# Designing a minibinder for a YbaB/EbfC family protein

The target is a YbaB/EbfC DNA-binding family protein from Micromonosporaceae.

Target sequence: MTSAWEARIEQGMAEVRRYQEDLARMQRSLLERNASVTTADRAITVVVGAQGDVQDIEFHGAAYRSMAGPDLAKAILGAYRQAREKMAAETDQVVRSFVERGTGIRDTMVGDNPLEELLGPIRRAARAAGGLDADPRGRN

Starting binder: MPFNSEDFEKLREDLRELLKVLKKALKIFKKLAEENPDDPTIKKIYEELKESVETNEEFIKKYSQ

Predicted starting complex, target first:
């Protein structure tokens, strides 16, 4: 490690790569993500996907056969609304965590200084590493 | 549509802000690489920034649908 700016930028770039890899995994997993709610009498389970779509309605045992149609519809709609709320709650923290990580990455890459203020130190470090024009007095 | 929620809108805006930082850094390192063609560290950082900008643009597009 030859300079503080190099360490800061390289650390930020590594965090960007990991962040992008994690975003890709999250995006792929959304197609498989679902939430389910089982009614209080345990007769019905509704499964909802990340896009708000109903993916399955499961009937457990025979209790549904004794329900009047309007009561059955109400139970299913209630479970659906709860499943959508559960899906939203489960993804909320994950999405907020990516927002926080993005902020941290930006802070790591630049800290309190604009990128333009790093040009001087970077150019000086590049000249020192090159060695060709290390002595300002020799410029003639 | 699932990517219309307030949380995903915050994520899209955060990705746009990250893109601004990456593009600024890319411009700086493009010039530094031109000024220092034999410096492998500068060239590596420039190439990584170019990939990161492209990847970030792809994510923004997907989360805008």
């Amino acid at each position: 490690m030859t300079s503080a700016w190099e360490a800061r930028i390289e650390q930020g770039m590594a965090e960007v790569r990991r962040y992008q890899e994690d975003l890709a995994r999250m995006q792929r997993s959304l197609l498989e993500r679902n939430a389910s709610v089982t009614t209080a009498d345990r007769a019905i389970t509704v499964v909802v996907g990340a896009q708000g779509d109903v993916q399955d309605i499961e009937f457990h045992g025979a209790a549904y056969r004794s329900m009047a149609g309007p009561d059955l519809a109400k139970a299913i709609l209630g479970a659906y609304r709860q499943a959508r709320e559960k899906m939203a709650a489960e993804t909320d923290q994950v999405v907020r965590s990516f927002v926080e990580r993005g902020t941290g990455i930006r802070d790591t890459m630049v800290g309190d200084n604009p990128l333009e203020e790093l040009l001087g130190p970077i150019r000086r470090a590049a000249r020192a590493a090159g060695g060709l024009d290390a002595d300002p007095r020799g410029r003639n | 549509m699932p990517f219309n929620s307030e949380d995903f809108e915050k994520l899209r805006e955060d990705l746009r802000e990250l893109l601004k930082v990456l593009k600024k850094a890319l411009k700086i390192f493009k010039k530094l690489a031109e000024e220092n063609p034999d410096d492998p560290t500068i060239k590596k950082i420039y190439e990584e920034l170019k990939e990161s900008v492209e990847t970030n643009e792809e994510f923004i597009k997907k989360y805008s649908q």

All structures and binding outcomes here are computer predictions, not measurements.

## Round 1: Y to K at position 63

What happens when lysine replaces tyrosine near the end of the binder's second helix? Predicted binding is weaker. Y63 only grazes target L23, M26 and Q27, and lysine finds no lasting partner. Binder F59 and K62 also lose their packing against target Q20 and Q27, so the ring may help seat this end of the helix.

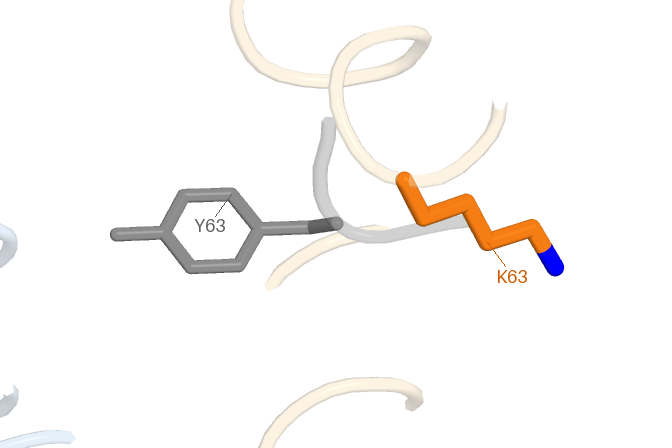
Y to K at position 63, with the old binder overlaid on the new pose and no target residue near enough to draw; close-ups show old side chains in gray, new ones in orange and target residues in blue. Dashes in these pictures mark polar contacts in a single prediction; the description keeps to bonds found in a majority of the models.

## Round 2: E to L at position 48

How does leucine fare in place of glutamate midway along the second helix? Predicted binding is much weaker, and the binder cannot be placed reliably. E48 forms a salt bridge with target R17. Uncharged leucine cannot, which plausibly explains the loss.

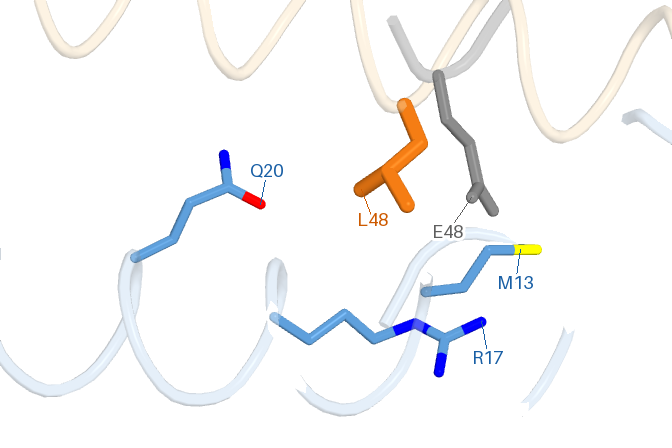
E to L at position 48, with target M13, R17 and Q20.

## Round 3: D to S at position 14, L to I at position 32, D to F at position 39

What comes of two mutations in the first helix and one in the following loop? The trio gives much weaker predicted binding and no trustworthy placement. Binder D14 has a salt bridge and a backbone hydrogen bond with target R106, L32 rests against target L119 and I122, and D39 brushes target A126. Serine gives up the charge that suits R106, but this round cannot single out a cause.

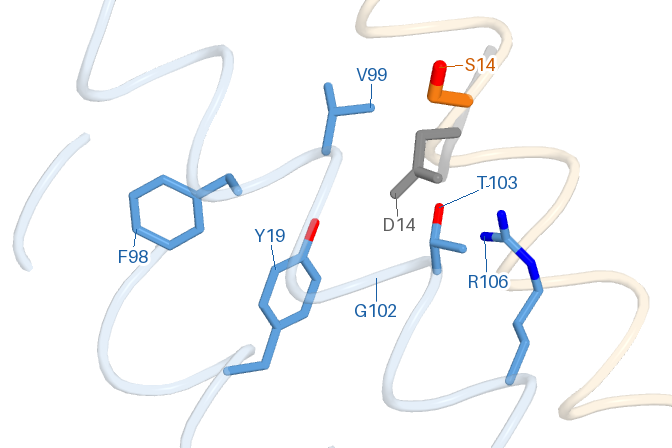
D to S at position 14, overlaid on the earlier pose, with target Y19, F98, V99, G102, T103 and R106.

## Round 4: K to E at position 62

What does reversing a charge near the binder's C-terminus do? It makes predicted binding weaker. K62 lies against target Q27 and hydrogen-bonds to it, while the shorter glutamate keeps no regular contact. Despite some new packing elsewhere, binder E48 loses its salt bridge to target R17 and S52 its hydrogen bond to target Q20, suggesting a disturbance along the second helix.

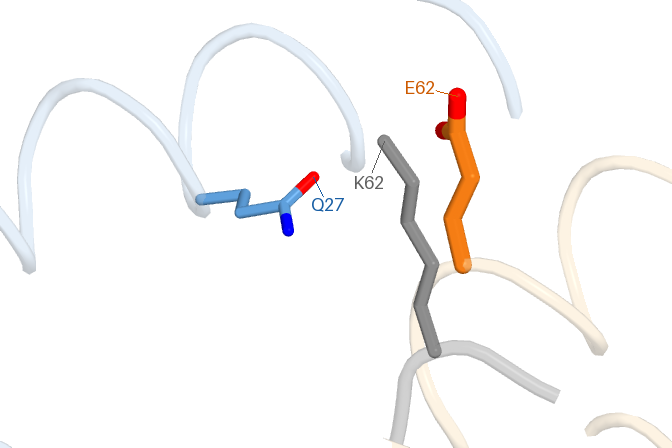
K to E at position 62, with target Q27.

## Round 5: L to I at position 32

What if leucine becomes its isomer, with nothing else changed? Predicted binding is much weaker, and the docking becomes uncertain. Isoleucine branches closer to the backbone and favors helices less, so it may not reproduce leucine's fit against target L119 and I122. This mutation alone could account for round 3, leaving the other two mutations there unjudged.

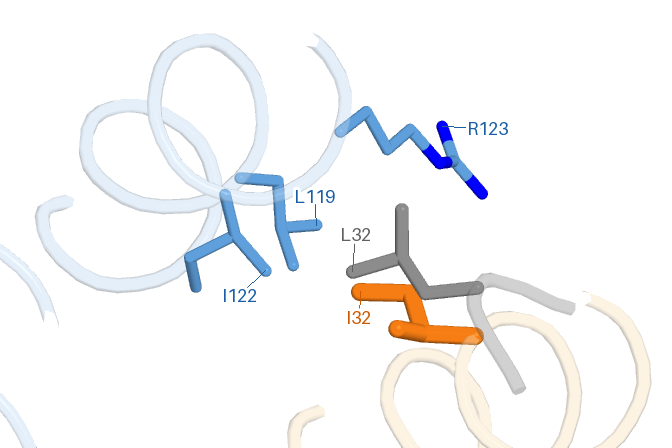
L to I at position 32, with target L119, I122 and R123.

## Round 6: L to F at position 15, E to V at position 35, D to Y at position 39

Where do these changes to the first helix and loop lead? They lead to weaker predicted binding, in a different pose. Binder F15 loses leucine's light touch on target Y19 and L23. V35 gives up glutamate's salt bridge with target R123 and meets target Q51 and R84, while Y39 lies against target A88, A89 and D92. These contacts reflect a relocated binder, so they say little about each mutation's fit at the original site.

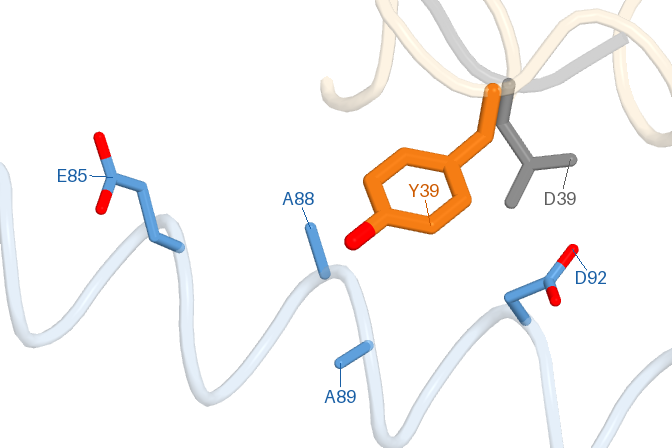
D to Y at position 39, with the old binder overlaid on the new pose, near target E85, A88, A89 and D92.

## Round 7: L to V at position 11, V to L at position 21, T to L at position 55

How does the binder respond to one smaller side chain and two larger ones? Its predicted binding is much weaker, with no dependable pose. Before the change, binder L11 meets target V95 and V99, V21 meets R106, M109 and V110, and T55 meets Q20. Valine might leave a gap, or either leucine might crowd its neighbors, but the effects cannot be separated.

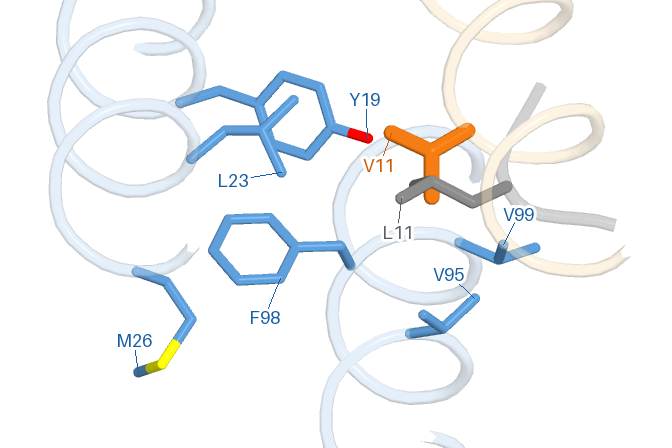
L to V at position 11, with target Y19, L23, M26, V95, F98 and V99.

## Round 8: A to Y at position 25

What follows when tyrosine replaces alanine in the first helix? Predicted binding is much stronger, and this design becomes the running best. Alanine scarcely reaches target L115. Tyrosine nestles among target I9, L115, L119 and I122 and hydrogen-bonds to the backbone of L115 and E116. Its ring probably fills hydrophobic space that alanine leaves empty, while its hydroxyl can satisfy exposed backbone groups.

The pose also shifts. Binder S5 gains a hydrogen bond to target D92 and F8 reaches target L30, while D14 loses its backbone hydrogen bond to target R106.

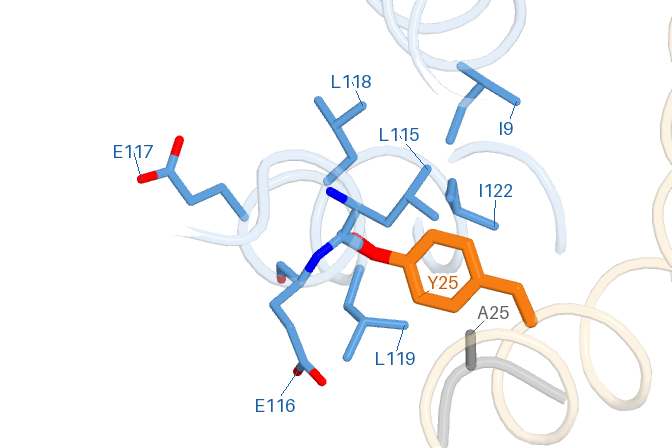
A to Y at position 25, with target I9, L115, E116, E117, L118, L119 and I122.

## Round 9: F to M at position 8

With Y25 carried forward, what does methionine do early in the first helix? Predicted binding comes out weaker than for the running best. F8 sits against target L30, T91 and V95, whereas methionine merely skims V95. A broad, rigid ring seems to cover this patch better than a flexible chain.

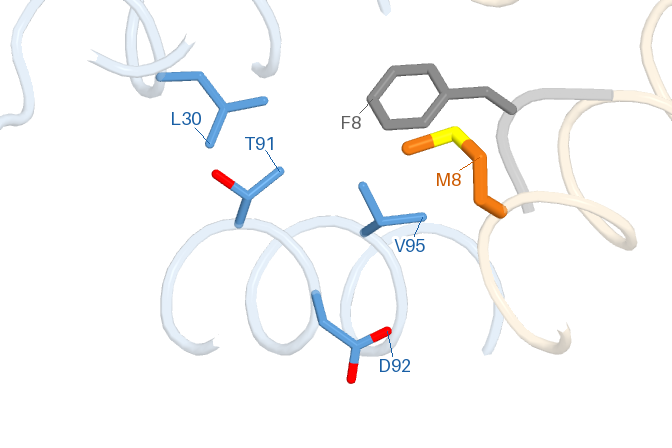
F to M at position 8, with target L30, T91, D92 and V95.

## Round 10: P to V at position 2, D to H at position 39, L to I at position 49

What is the combined effect of mutations in two loops and the second helix? Predicted binding is about the same, so the running best stays. Binder V2 loses proline's faint contact with target A50 and Q51, H39 newly reaches target A126, and I49 meets target M13 as leucine does. These positions may be tolerant, or small gains and losses may cancel.

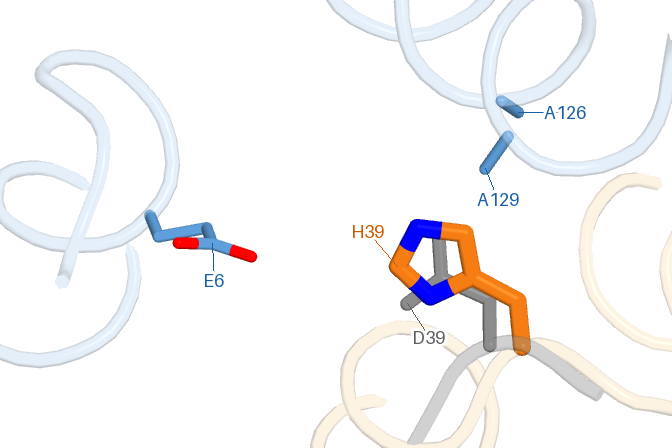
D to H at position 39, with the old binder overlaid on the new pose, near target E6, A126 and A129.

## Round 11: I to E at position 28, N to F at position 36, K to R at position 44

How do a new acid, a new ring and a different base work together? They give stronger predicted binding, and all three join Y25 in the running best. Binder N36 only brushes target A129, but F36 lies among target R123, A126, R127 and L132, where arginine's long side chain can offer a ring good surface. R44 forms salt bridges with target E6 and E10, where lysine has no stable contact. E28 rests against target L115 and L119 in place of isoleucine's contact with I122. F36 and R44 are both plausible contributors, but neither is tested alone.

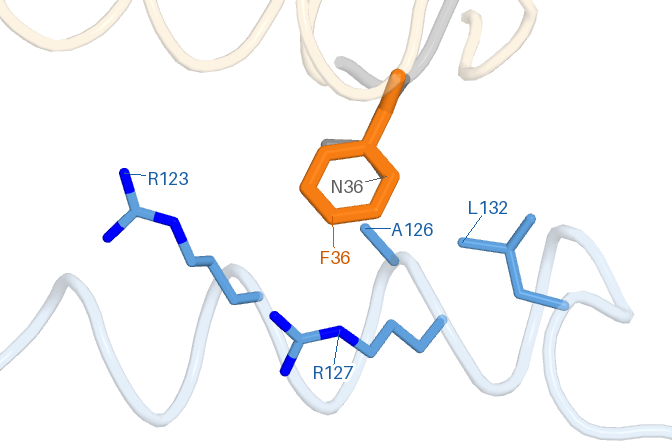
N to F at position 36, with the old binder overlaid on the new pose, near target R123, A126, R127 and L132.

## Round 12: F to Y at position 3

What does an added hydroxyl do in the N-terminal loop? Predicted binding is essentially unchanged, and the mutation is not kept. Neither ring stays in contact with the target, so the hydroxyl apparently has little to act on.

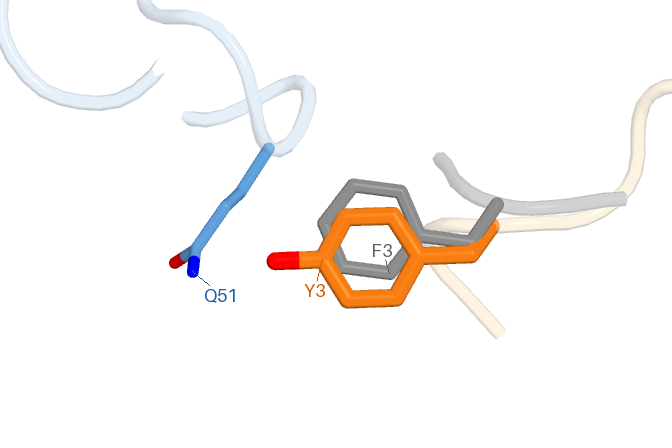
F to Y at position 3, with target Q51.

## Round 13: I to D at position 42

How does aspartate fare near the start of the second helix? The result is weaker predicted binding. I42 lightly touches target I122 and A126, while D42 forms a salt bridge with target R139. The pose shifts, however: binder L18 leaves target I105, K24 leaves L115, and Y25 loses the hydrogen bond it now makes to the M109 backbone. The new salt bridge appears not to repay that disruption.

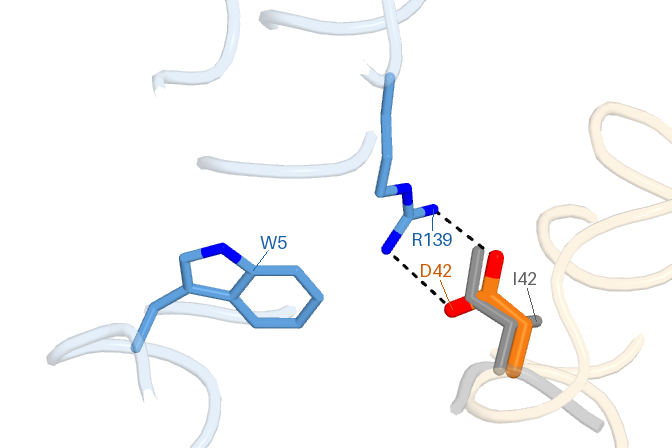
I to D at position 42, with the old binder overlaid on the new pose, near target W5 and R139.

## Round 14: F to M at position 8, K to R at position 24, L to V at position 49

What do these three conservative mutations add up to? Predicted binding is weaker. Binder M8 only skims the target patch around T91 and V95. K24 lies against target L115 and forms a salt bridge with E116, but R24 hardly engages either. V49 does sit more firmly against target M13. The outcome agrees with round 9, though the lost salt bridge may contribute too.

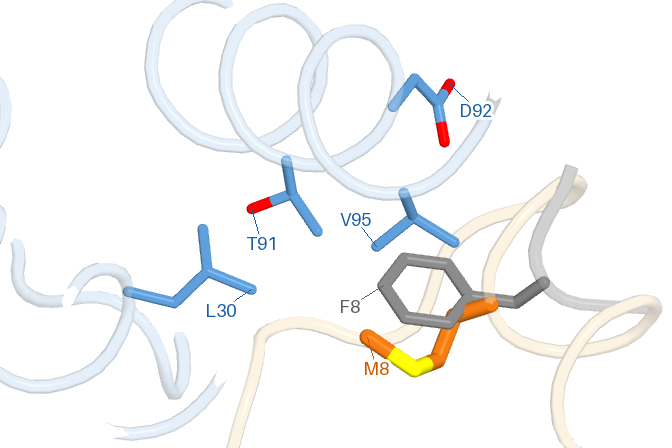
F to M at position 8, with target L30, T91, D92 and V95.

## Round 15: D to M at position 14, L to M at position 15, F to Y at position 29

What happens with two methionines and a tyrosine in the first helix? Together they leave predicted binding much weaker. Binder M14 trades the salt bridge with target R106 for packing against F98 and V99. M15 keeps target L23 but loses Y19. Y29 contacts target L119 and I122, giving up phenylalanine's hold on W5 and I9, perhaps because a hydroxyl is awkward in that hydrophobic space. Any of these could matter.

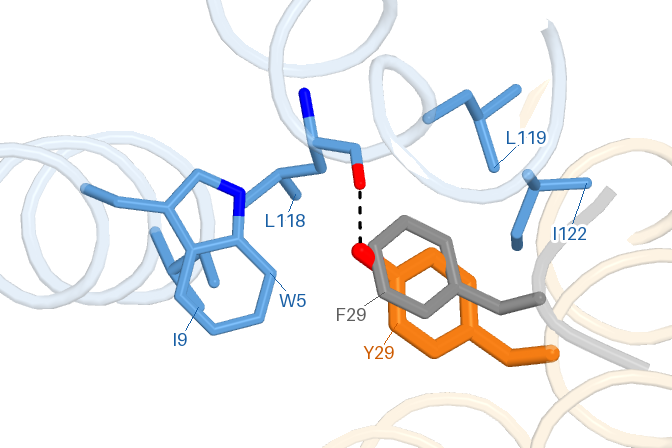
F to Y at position 29, with target W5, I9, L118, L119 and I122.

## Round 16: L to F at position 15, F to E at position 36, F to W at position 59

What results from adding one ring, removing another and enlarging a third? Much weaker binding is predicted. Binder E36 retains only target A126, forming no salt bridge with the nearby arginines. F15 exchanges target L23 for Q20 while keeping Y19, and W59 keeps target Q20 and L23 but loses A24. The result fits a useful role for F36 without isolating it.

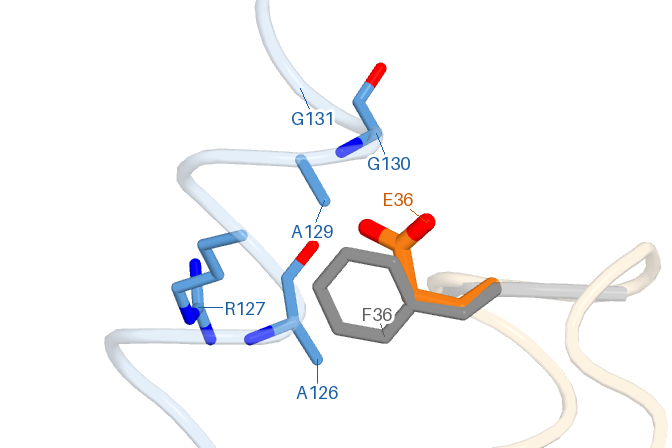
F to E at position 36, with the old binder overlaid on the new pose, near target A126, R127, A129, G130 and G131.

## Round 17: E to F at position 28

What changes when phenylalanine replaces this first-helix glutamate? Predicted binding holds roughly level, so E28 stays. The ring keeps target L115 and L119 and adds I122, while binder K24 loses its salt bridge with target E116. The changes may offset each other, and a negative charge at position 28 seems unnecessary.

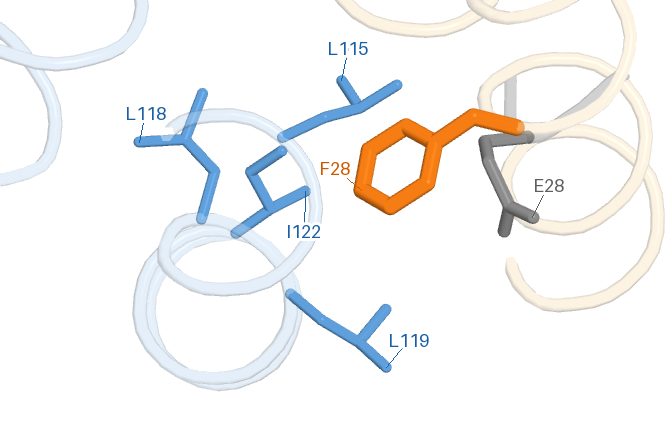
E to F at position 28, with target L115, L118, L119 and I122.

## The final design

The overall best comes from round 11. It carries A to Y at position 25, I to E at position 28, N to F at position 36 and K to R at position 44. Its predicted binding is much stronger than the starting binder's, and its interface is modelled with confidence.

Final binder: MPFNSEDFEKLREDLRELLKVLKKYLKEFKKLAEEFPDDPTIKRIYEELKESVETNEEFIKKYSQ

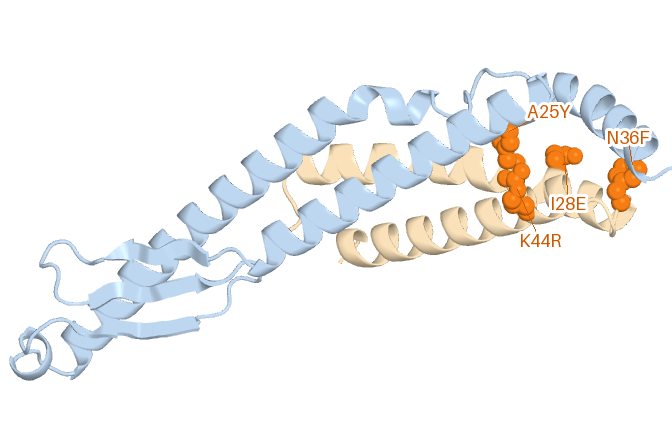
The final complex, with the target in pale blue, the binder in pale orange and side chains that differ from the start as orange spheres.

## What this target wants from a binder

The predictions favor a first helix with well-fitted hydrophobic side chains. The clearest cases are tyrosine at binder position 25, against target I9, M109 and L115; phenylalanine at 8, against T91 and V95; and leucine at 32, against I122. Evidence from combined mutations also supports keeping binder L11, L15, F29, F36 and F59.

Around this packing, the predictions favor complementary polar groups. Single mutations support an acid at binder position 48 for target R17 and lysine at 62 for target Q27. Less directly supported are binder D14 with target R106, K24 with E116, E35 with R123, and R44 with E6 and E10. Binder positions 3 and 28 tolerate the alternatives tried.

The predictions disfavor isoleucine at binder position 32, methionine at 8, leucine at 48, glutamate at 62, aspartate at 42 and lysine at 63. The last two show that even a residue with little target contact can matter, perhaps by helping its neighbors stay in place.